# Substitutions in an antibody Fv directed against Nse1

The target was Nse1 (non-structural maintenance of chromosomes element 1) of *Schizosaccharomyces pombe*, a subunit of the Smc5/6 complex.

Target sequence: MEKERQDGLSDKHKFILQYIMCRTAGVDNEQVRELVQEQYGETATVEDVINELNNSLHNFDFKIKRVQDQLDGRLTLHFQNLSGDPVSQMATPYPPVQIELMRKIIEWIMKCDDYQYSLTTLQIQKLSRKEMGLAPSVIESHLHTFERDGWLRQREGIWTFTNHALAELDAYLHNEYESNLYECNACREIVIAGYVCDCGYCLHVYCCKHLAHVNCINCNTPWANATVIGRW

Starting Fv: VH: QVQLQQSGPRLVRPSQTLSLTCAISGDSVSSNTAAWSWIRQSPSRGLEWLGRTYYRSKWYNDYAVSVKSRITVNPDTSRNQFTLQLNSVTPEDTALYYCARDQEYSYGLNYFDYWGQGTLVTVSS VL: QSALTQPASVSGSPGQSITISCTGTSSDVGSYNLVSWYQQHPDKAPKVLLYEVSKRPSGVSSRFSGSKSGNTASLTISGLQAEDQADYHCSSYAGSSTYVFGGGTKLTVL

Predicted starting complex, target first:
Amino acid sequence: MEKERQDGLSDKHKFILQYIMCRTAGVDNEQVRELVQEQYGETATVEDVINELNNSLHNFDFKIKRVQDQLDGRLTLHFQNLSGDPVSQMATPYPPVQIELMRKIIEWIMKCDDYQYSLTTLQIQKLSRKEMGLAPSVIESHLHTFERDGWLRQREGIWTFTNHALAELDAYLHNEYESNLYECNACREIVIAGYVCDCGYCLHVYCCKHLAHVNCINCNTPWANATVIGRW
Amino acid sequence: QVQLQQSGPRLVRPSQTLSLTCAISGDSVSSNTAAWSWIRQSPSRGLEWLGRTYYRSKWYNDYAVSVKSRITVNPDTSRNQFTLQLNSVTPEDTALYYCARDQEYSYGLNYFDYWGQGTLVTVSS
Amino acid sequence: QSALTQPASVSGSPGQSITISCTGTSSDVGSYNLVSWYQQHPDKAPKVLLYEVSKRPSGVSSRFSGSKSGNTASLTISGLQAEDQADYHCSSYAGSSTYVFGGGTKLTVL
Repeated sequence: MEKERQDGLSDKHKFILQYIMCRTAGVDNEQVRELVQEQYGETATVEDVINELNNSLHNFDFKIKRVQDQLDGRLTLHFQNLSGDPVSQMATPYPPVQIELMRKIIEWIMKCDDYQYSLTTLQIQKLSRKEMGLAPSVIESHLHTFERDGWLRQREGIWTFTNHALAELDAYLHNEYESNLYECNACREIVIAGYVCDCGYCLHVYCCKHLAHVNCINCNTPWANATVIGRW
Repeated sequence: QVQLQQSGPRLVRPSQTLSLTCAISGDSVSSNTAAWSWIRQSPSRGLEWLGRTYYRSKWYNDYAVSVKSRITVNPDTSRNQFTLQLNSVTPEDTALYYCARDQEYSYGLNYFDYWGQGTLVTVSS
Repeated sequence: QSALTQPASVSGSPGQSITISCTGTSSDVGSYNLVSWYQQHPDKAPKVLLYEVSKRPSGVSSRFSGSKSGNTASLTISGLQAEDQADYHCSSYAGSSTYVFGGGTKLTVL
């Protein structure tokens, strides 16, 4: 892609950047692709524009990360702040008790039994009462806030990380929870929805479906017999 | 526009190490949307993927089984390039060597959209 | 030898359709929908035609199509033209983050 001649980013690059920044919970890759083609022409790619933006953003400790959904493979783009503590960056507008609750929820999700990487509302309420002394109604209010702000998602009262939270927390989770992590052998990203074979070979739900493989390539055990990661 | 420019010696003696370099312009070797491969081509074997290096939270390497014991692919972020080292070469390693960008989006897709110009390396006494 | 089997050569007349096969194993072509095809003219690097069995990158003619059945992938070129005379290579993901290529097929346009 040809860069327009200006000191720093072109006006078109700035427009794309602002579009992504204004959508803090992430933006659909296809929406950005359409915008890129509108601004730069039919041969322009999201990859080239994002790479050029990231070259400039690196100097300010910012980055745009493309994230694949672990279930359906849908791609989204996420604007990230790379400076400081990721949990504090996520929770900057929150009072100290909500910041501590977020740290605990991360811990509880990462240390779940039975590969669930998710918690029910009741589990969060019980753990927070036990470990933090918080009332159940307070927890419901905080979970609603975390959902509204795009850090947690839930389905029928089962809570886990959003794709945005996974992108923001990537380094933190690797540093603090290395022994509790699974990484996809196809794409090397953290797995909270997927399969793990007894031999340790692990795939996202989408990566497994995309590869169309019946048996684990490492030990030849059927994926139908593998341990399911996550509740999806 | 992404361009890959290769360099390195064209003649290597048996048992020595083949070393090639691929300089990248228009992209970064540490791009989290790409991987950087070496592929060779000979009349007897056709195209043969050798290995790659890429960055996804940390650096990874993947190598073809046929060369895994002899190959190293390293990034050089300061020069925005990556290198191939193939140890203990024999005349069977004589081939046209290409570097290529793997058009992947972190998910194991394997098509190579930008290729270097090719370097014919002869392994001979 | 190459990991995937292609015919050494195929030929066709302008306007005809031809098909090039790429046969692997249950551990590569048979297990993954990650087959790609490349066109290579003399003294040039390969250029991708198809990926993920049948998807075309931007700028590739719809005359090129792909399919897979069992352990065999196929490239079909319809409306054969003189400039289609080239070598054609298939590749497949082979697990454990590795790739394999076929031996190549020389297409002659008569």

The site included a polar strand (K63 to Q68), neighbouring helices, a loop (E183 to E189) and a partly hydrophobic patch between Y201 and I217. Binder residues are marked VH or VL, target residues are unprefixed, and numbering is sequential along each chain. All structures and binding outcomes were computed predictions rather than measurements.

## The light-chain loops and CDR-H3

The starting design had no reliable pose, and hence no assignable contacts. Introducing VH N32D in CDR-H1 and VL S31A in CDR-L1 left its predicted affinity equally poor.

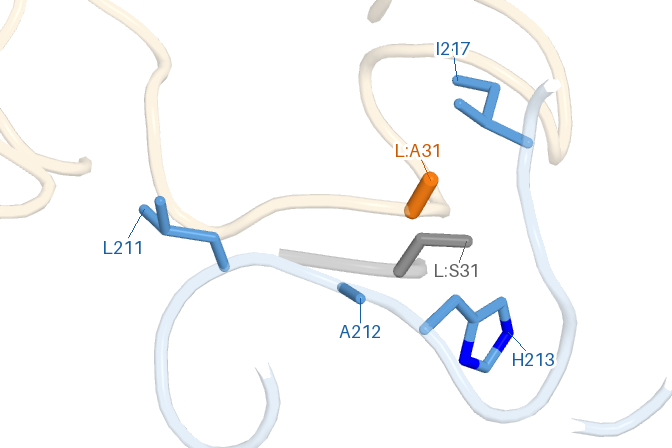
VL S31A near L211, A212, H213 and I217, with the old side chain gray, the new orange and target residues blue. These views use one predicted model apiece and draw its polar contacts as dashes; a bond that most other predictions lack is treated as absent in the text.

The next variant placed an aromatic ring in CDR-L3 through VL S96F. The substitution was predicted to be inconsequential.

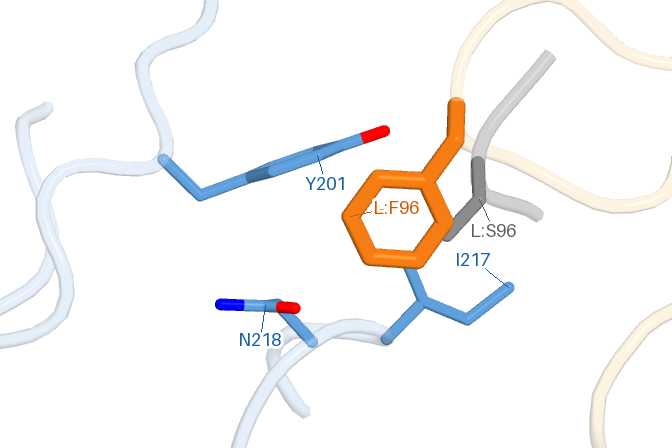
VL S96F near Y201, I217 and N218.

VH Q103Y and VH Y107S added one tyrosine to CDR-H3 and removed another. Binding was expected to be no better, and the starting design remained the running best.

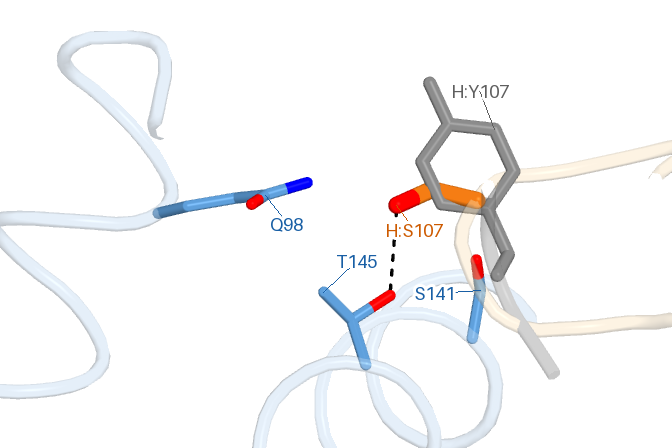
VH Y107S near Q98, S141 and T145, with the old binder superimposed on the new pose.

VH Q103Y was then paired with VL Y32W in CDR-L1. This variant was predicted to bind far more tightly and became the running best. VH Y103 lay against E47 and hydrogen-bonded to R66, while VL W32 contacted L211, A212, H213 and I217. The broad indole plausibly suited this largely nonpolar surface, although neither substitution was tested alone.

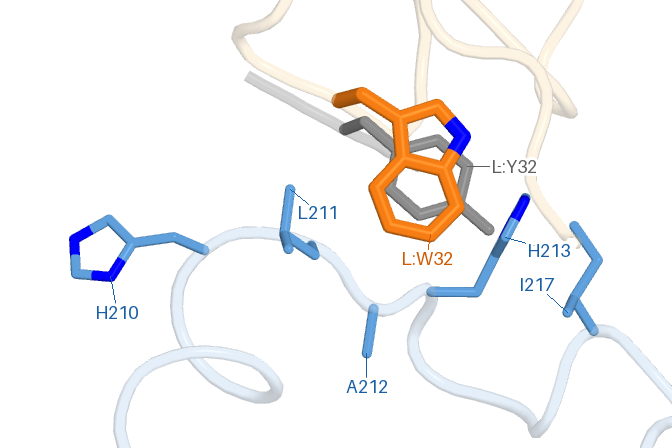
VL Y32W near H210, L211, A212, H213 and I217.

## Around Q68, H174 and R188

VH S57Y, VH Y107W and VL G95T came together. VH S57 had hydrogen-bonded to H174, and VL G95 had grazed I217. VH Y107 had hydrogen-bonded with Q68 and rested against C187, E189 and H204. Modelled affinity worsened greatly. No reliable pose remained, perhaps because one or more of the larger residues did not fit.

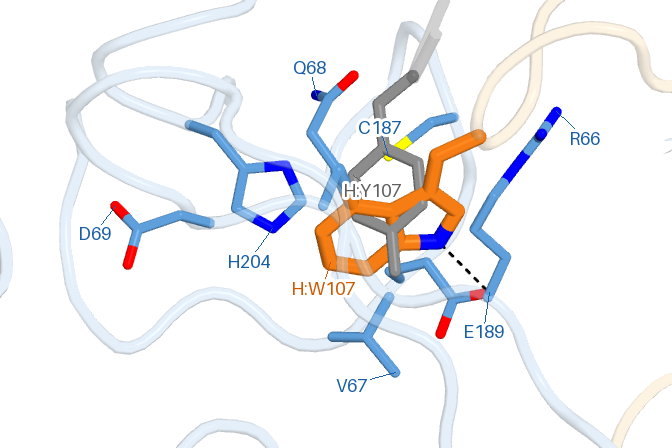
VH Y107W near Q68, C187, E189 and H204.

VH Y107S removed that same tyrosine ring, while VL K55N altered a CDR-L2 residue without steady contacts. Introducing them probably decreased predicted affinity. VH S107 still hydrogen-bonded to Q68, so lost packing may have been the cost.

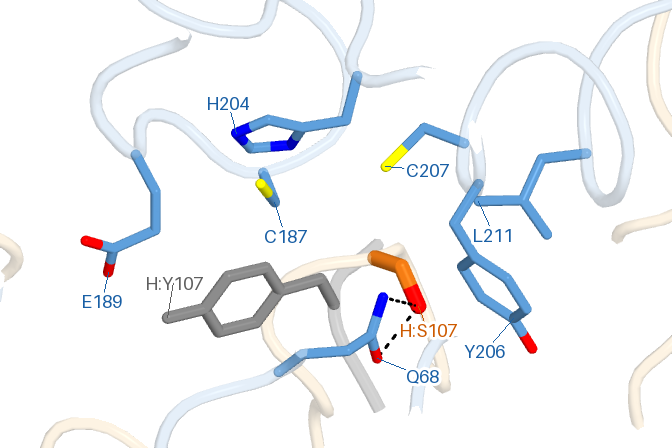
VH Y107S near Q68, C187, E189 and H204.

VH Y107S recurred with VL L34Y and VL A94T; VL L34 had touched L211, whereas VL A94 had no consistent partner. The computed verdict was strongly detrimental. Without a dependable pose, the cause could not be traced.

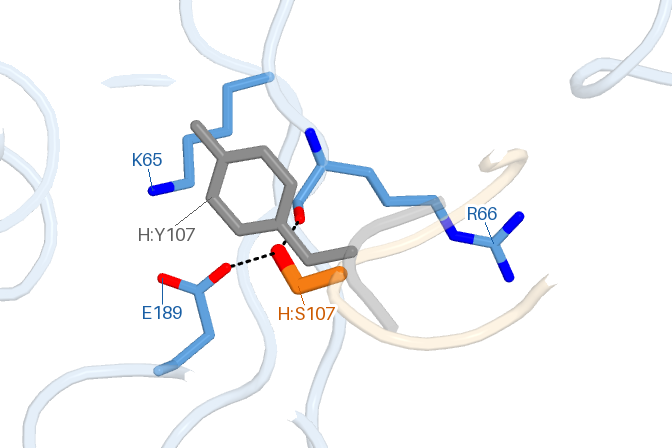
VH Y107S near K65, R66 and E189, with the old binder superimposed on the new pose.

VH Y54D, VH D113R and VL L34I replaced, respectively, a tyrosine hydrogen-bonded to R188, an aspartate near the like-charged E47 and the leucine against L211. The combination was expected to weaken binding. The pose became uncertain, leaving no evidence that the charge reversal had gained an attraction to E47.

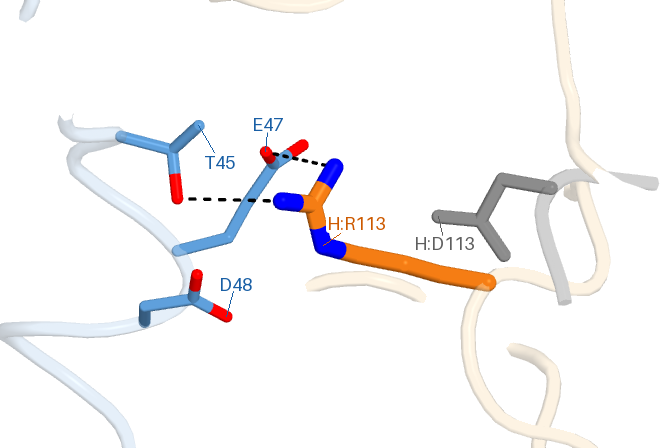
VH D113R near T45, E47 and D48.

VH S106T and VL G95T changed a serine hydrogen-bonded to Q68 and the glycine beside I217. The variant was predicted to bind far less tightly than the running best, and had no settled pose. Both variants containing VL G95T fared this way, suggesting that CDR-L3 needed glycine's small size or flexibility.

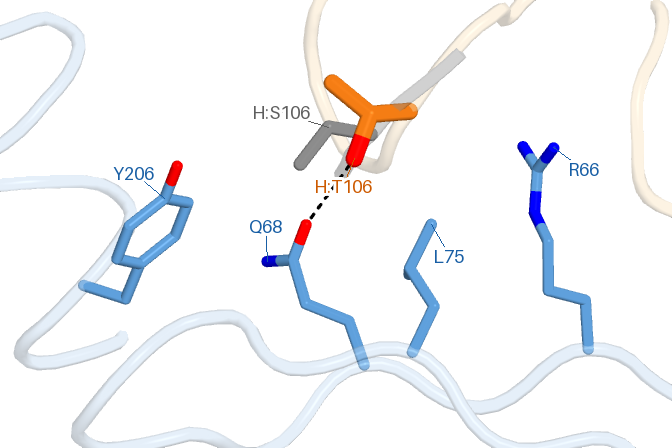
VH S106T near R66, Q68, L75 and Y206.

VH S57H, VL S31A and VL S97Y replaced three serines. The first two had hydrogen-bonded to H174 and H213 respectively, and the third had only brushed N185 and R188. Predicted affinity improved greatly, and all three substitutions were carried forward.

VH H57 kept the bond to H174, while VL A31 met I217 and formed a main-chain hydrogen bond with A212. VL Y97 bonded to the C184 backbone and covered N185, A186 and R188. Elsewhere, VL W32 reached L203 and VL Y93 bonded to the N185 backbone, although VH R56 left R188 and VH Y107 lost a bond to Q68. Closer seating of the light chain was a likely explanation, but no single substitution could be credited.

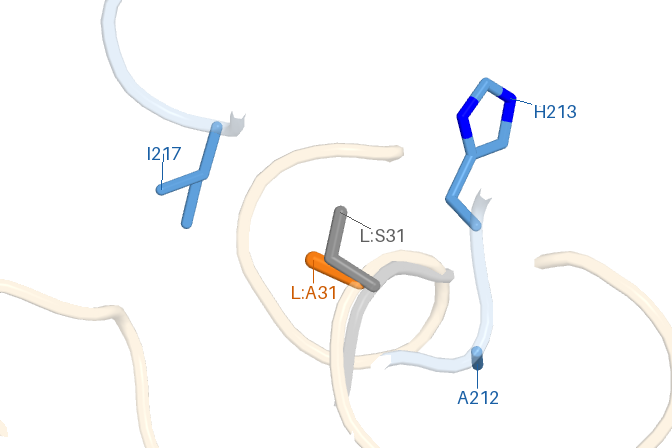
VL S31A near A212, H213 and I217, with the old binder superimposed on the new pose.

## The heavy-chain loops and their surroundings

VH E104Y and VH Y107S altered residues whose backbones had bonded to R66 and Q68 respectively; VH Y107 had also touched V67, C187 and E189. Introducing the pair left predicted affinity about unchanged, and it was not retained. VH Y104 contacted C187 and bonded to the backbones of A186 and C187, while VH S107 touched A186 and C207. The new ring may have compensated for the one removed.

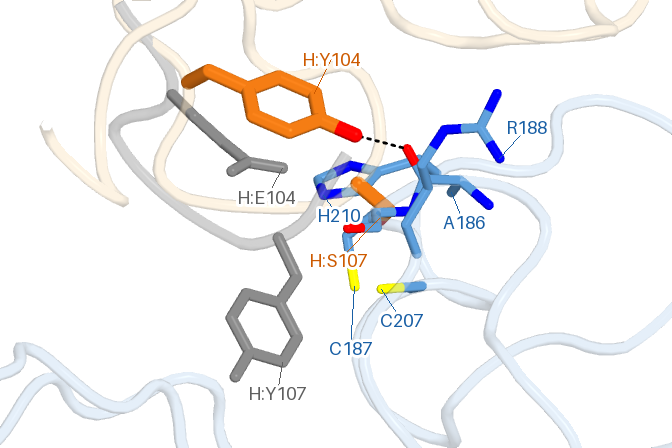
VH E104Y and VH Y107S near A186, C187 and C207, with the old binder superimposed on the new pose.

VH Y107S was next combined with VL L34Y, at a position by then lacking steady contacts. This variant was computed to be detrimental. VH S107 held Q68 and C187, but VL Y34 found no partner, VL A31 lost I217 and VL W32 lost L203. The added bulk may have unsettled CDR-L1.

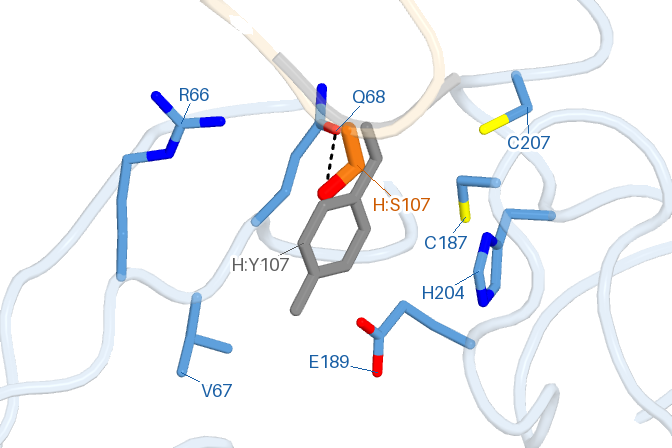
VH Y107S near V67, Q68, C187 and E189.

VH H57Y, VH D62Y and VH E104Q changed the histidine bonded to H174, a framework aspartate salt-bridged to R188 and the glutamate beside R66. Together they were expected to weaken binding. VH Y57 touched A171 and H174 without hydrogen bonding, and VH Q104 preserved the backbone bond to R66. VH Y62 hydrogen-bonded to R188, which lost contact with VH Y54. A neutral ring was plausibly a poor replacement for the charge pair.

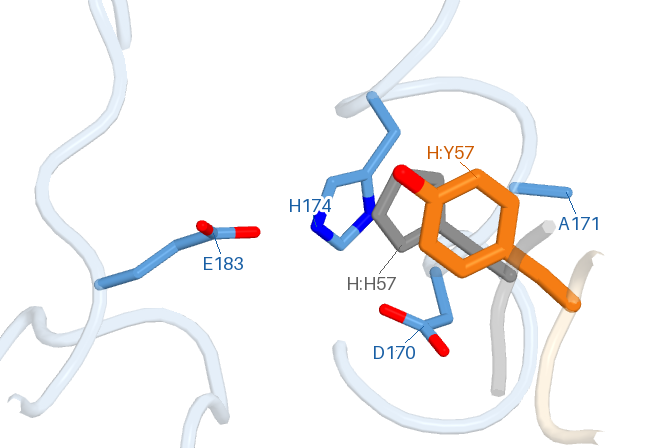
VH H57Y near D170, A171, H174 and E183.

VH Y54D and VH Y107S removed the tyrosines lying against R188 and Q68 respectively. The variant was predicted to bind more tightly and became the running best. VH D54 scarcely reached R188, while VH S107 retained the backbone bond to Q68 and contact with Q68 and C187. VH R56 gained a salt bridge to E189 and VH H57 reached A171, although VH R52 approached the like-charged R188. Rearrangement of CDR-H2 may explain the gain. Both substitutions had appeared in poorer variants, so their value seemed to depend on context.

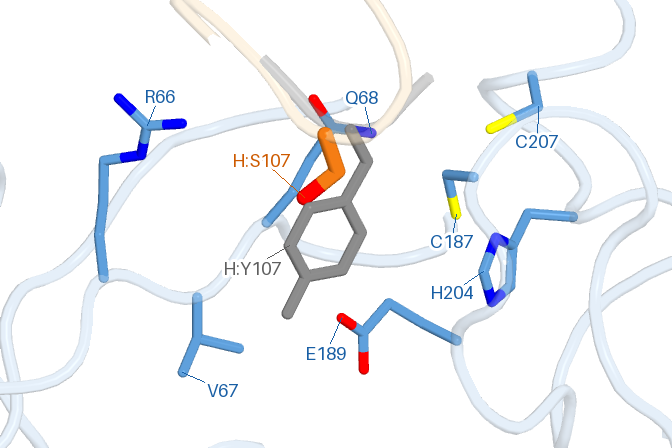
VH Y107S near R66, Q68, C187 and E189.

VH N32W, VH Y60E and VH E104D replaced an asparagine against K63 and K65, a tyrosine against R188 and the glutamate whose backbone bonded to R66. Modelled affinity worsened. VH W32 spread from K63 to R66 and bonded to the I64 backbone, and VH E60 still touched R188. However, VH D104 disengaged, VH S107 lost C187 and VL G30 lost its bond to H213. These losses may have outweighed the tryptophan's broader contact.

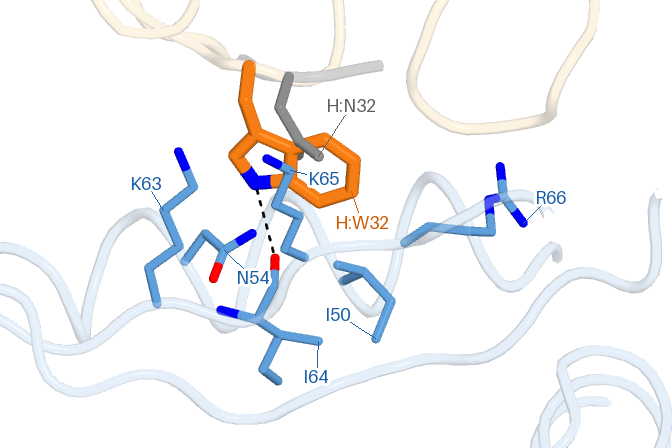
VH N32W near K63, I64, K65 and R66.

## The assembled interface

The best design overall carried VH Y54D, S57H, Q103Y and Y107S with VL S31A, Y32W and S97Y. Its predicted binding was far better than that of the start, and its interface was modelled with moderate confidence.

Final Fv: VH: QVQLQQSGPRLVRPSQTLSLTCAISGDSVSSNTAAWSWIRQSPSRGLEWLGRTDYRHKWYNDYAVSVKSRITVNPDTSRNQFTLQLNSVTPEDTALYYCARDYEYSSGLNYFDYWGQGTLVTVSS VL: QSALTQPASVSGSPGQSITISCTGTSSDVGAWNLVSWYQQHPDKAPKVLLYEVSKRPSGVSSRFSGSKSGNTASLTISGLQAEDQADYHCSSYAGSYTYVFGGGTKLTVL

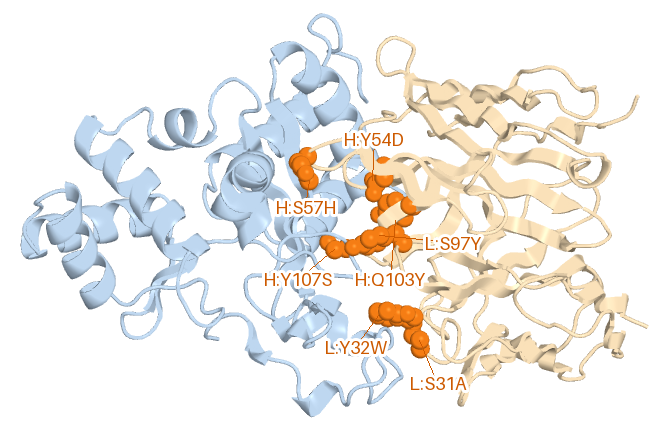
The final complex, with Nse1 pale blue, the Fv pale orange and side chains differing from the start as orange spheres.

Because every gain came from combined substitutions, individual preferences remained inferences. In the light chain, the predictions favored a large aromatic at VL 32 against Y201, L203, L211 and I217, a small nonpolar neighbour at VL 31, and tyrosine at VL 97 reaching the C184 backbone.

In the heavy chain, they favored tyrosine at VH 103 against E47, histidine at VH 57 against H174, and complementary charges, with VH D62 facing R188 and VH R56 facing E189. The strand was held by the VH E104 backbone at R66 and by VH S106 and VH S107 at Q68, though serine at VH 107 accompanied a gain only alongside VH Y54D. The predictions disfavored combinations that placed threonine at VL 95, put tyrosine at VL 34 or VH 57, or removed the salt bridge to R188.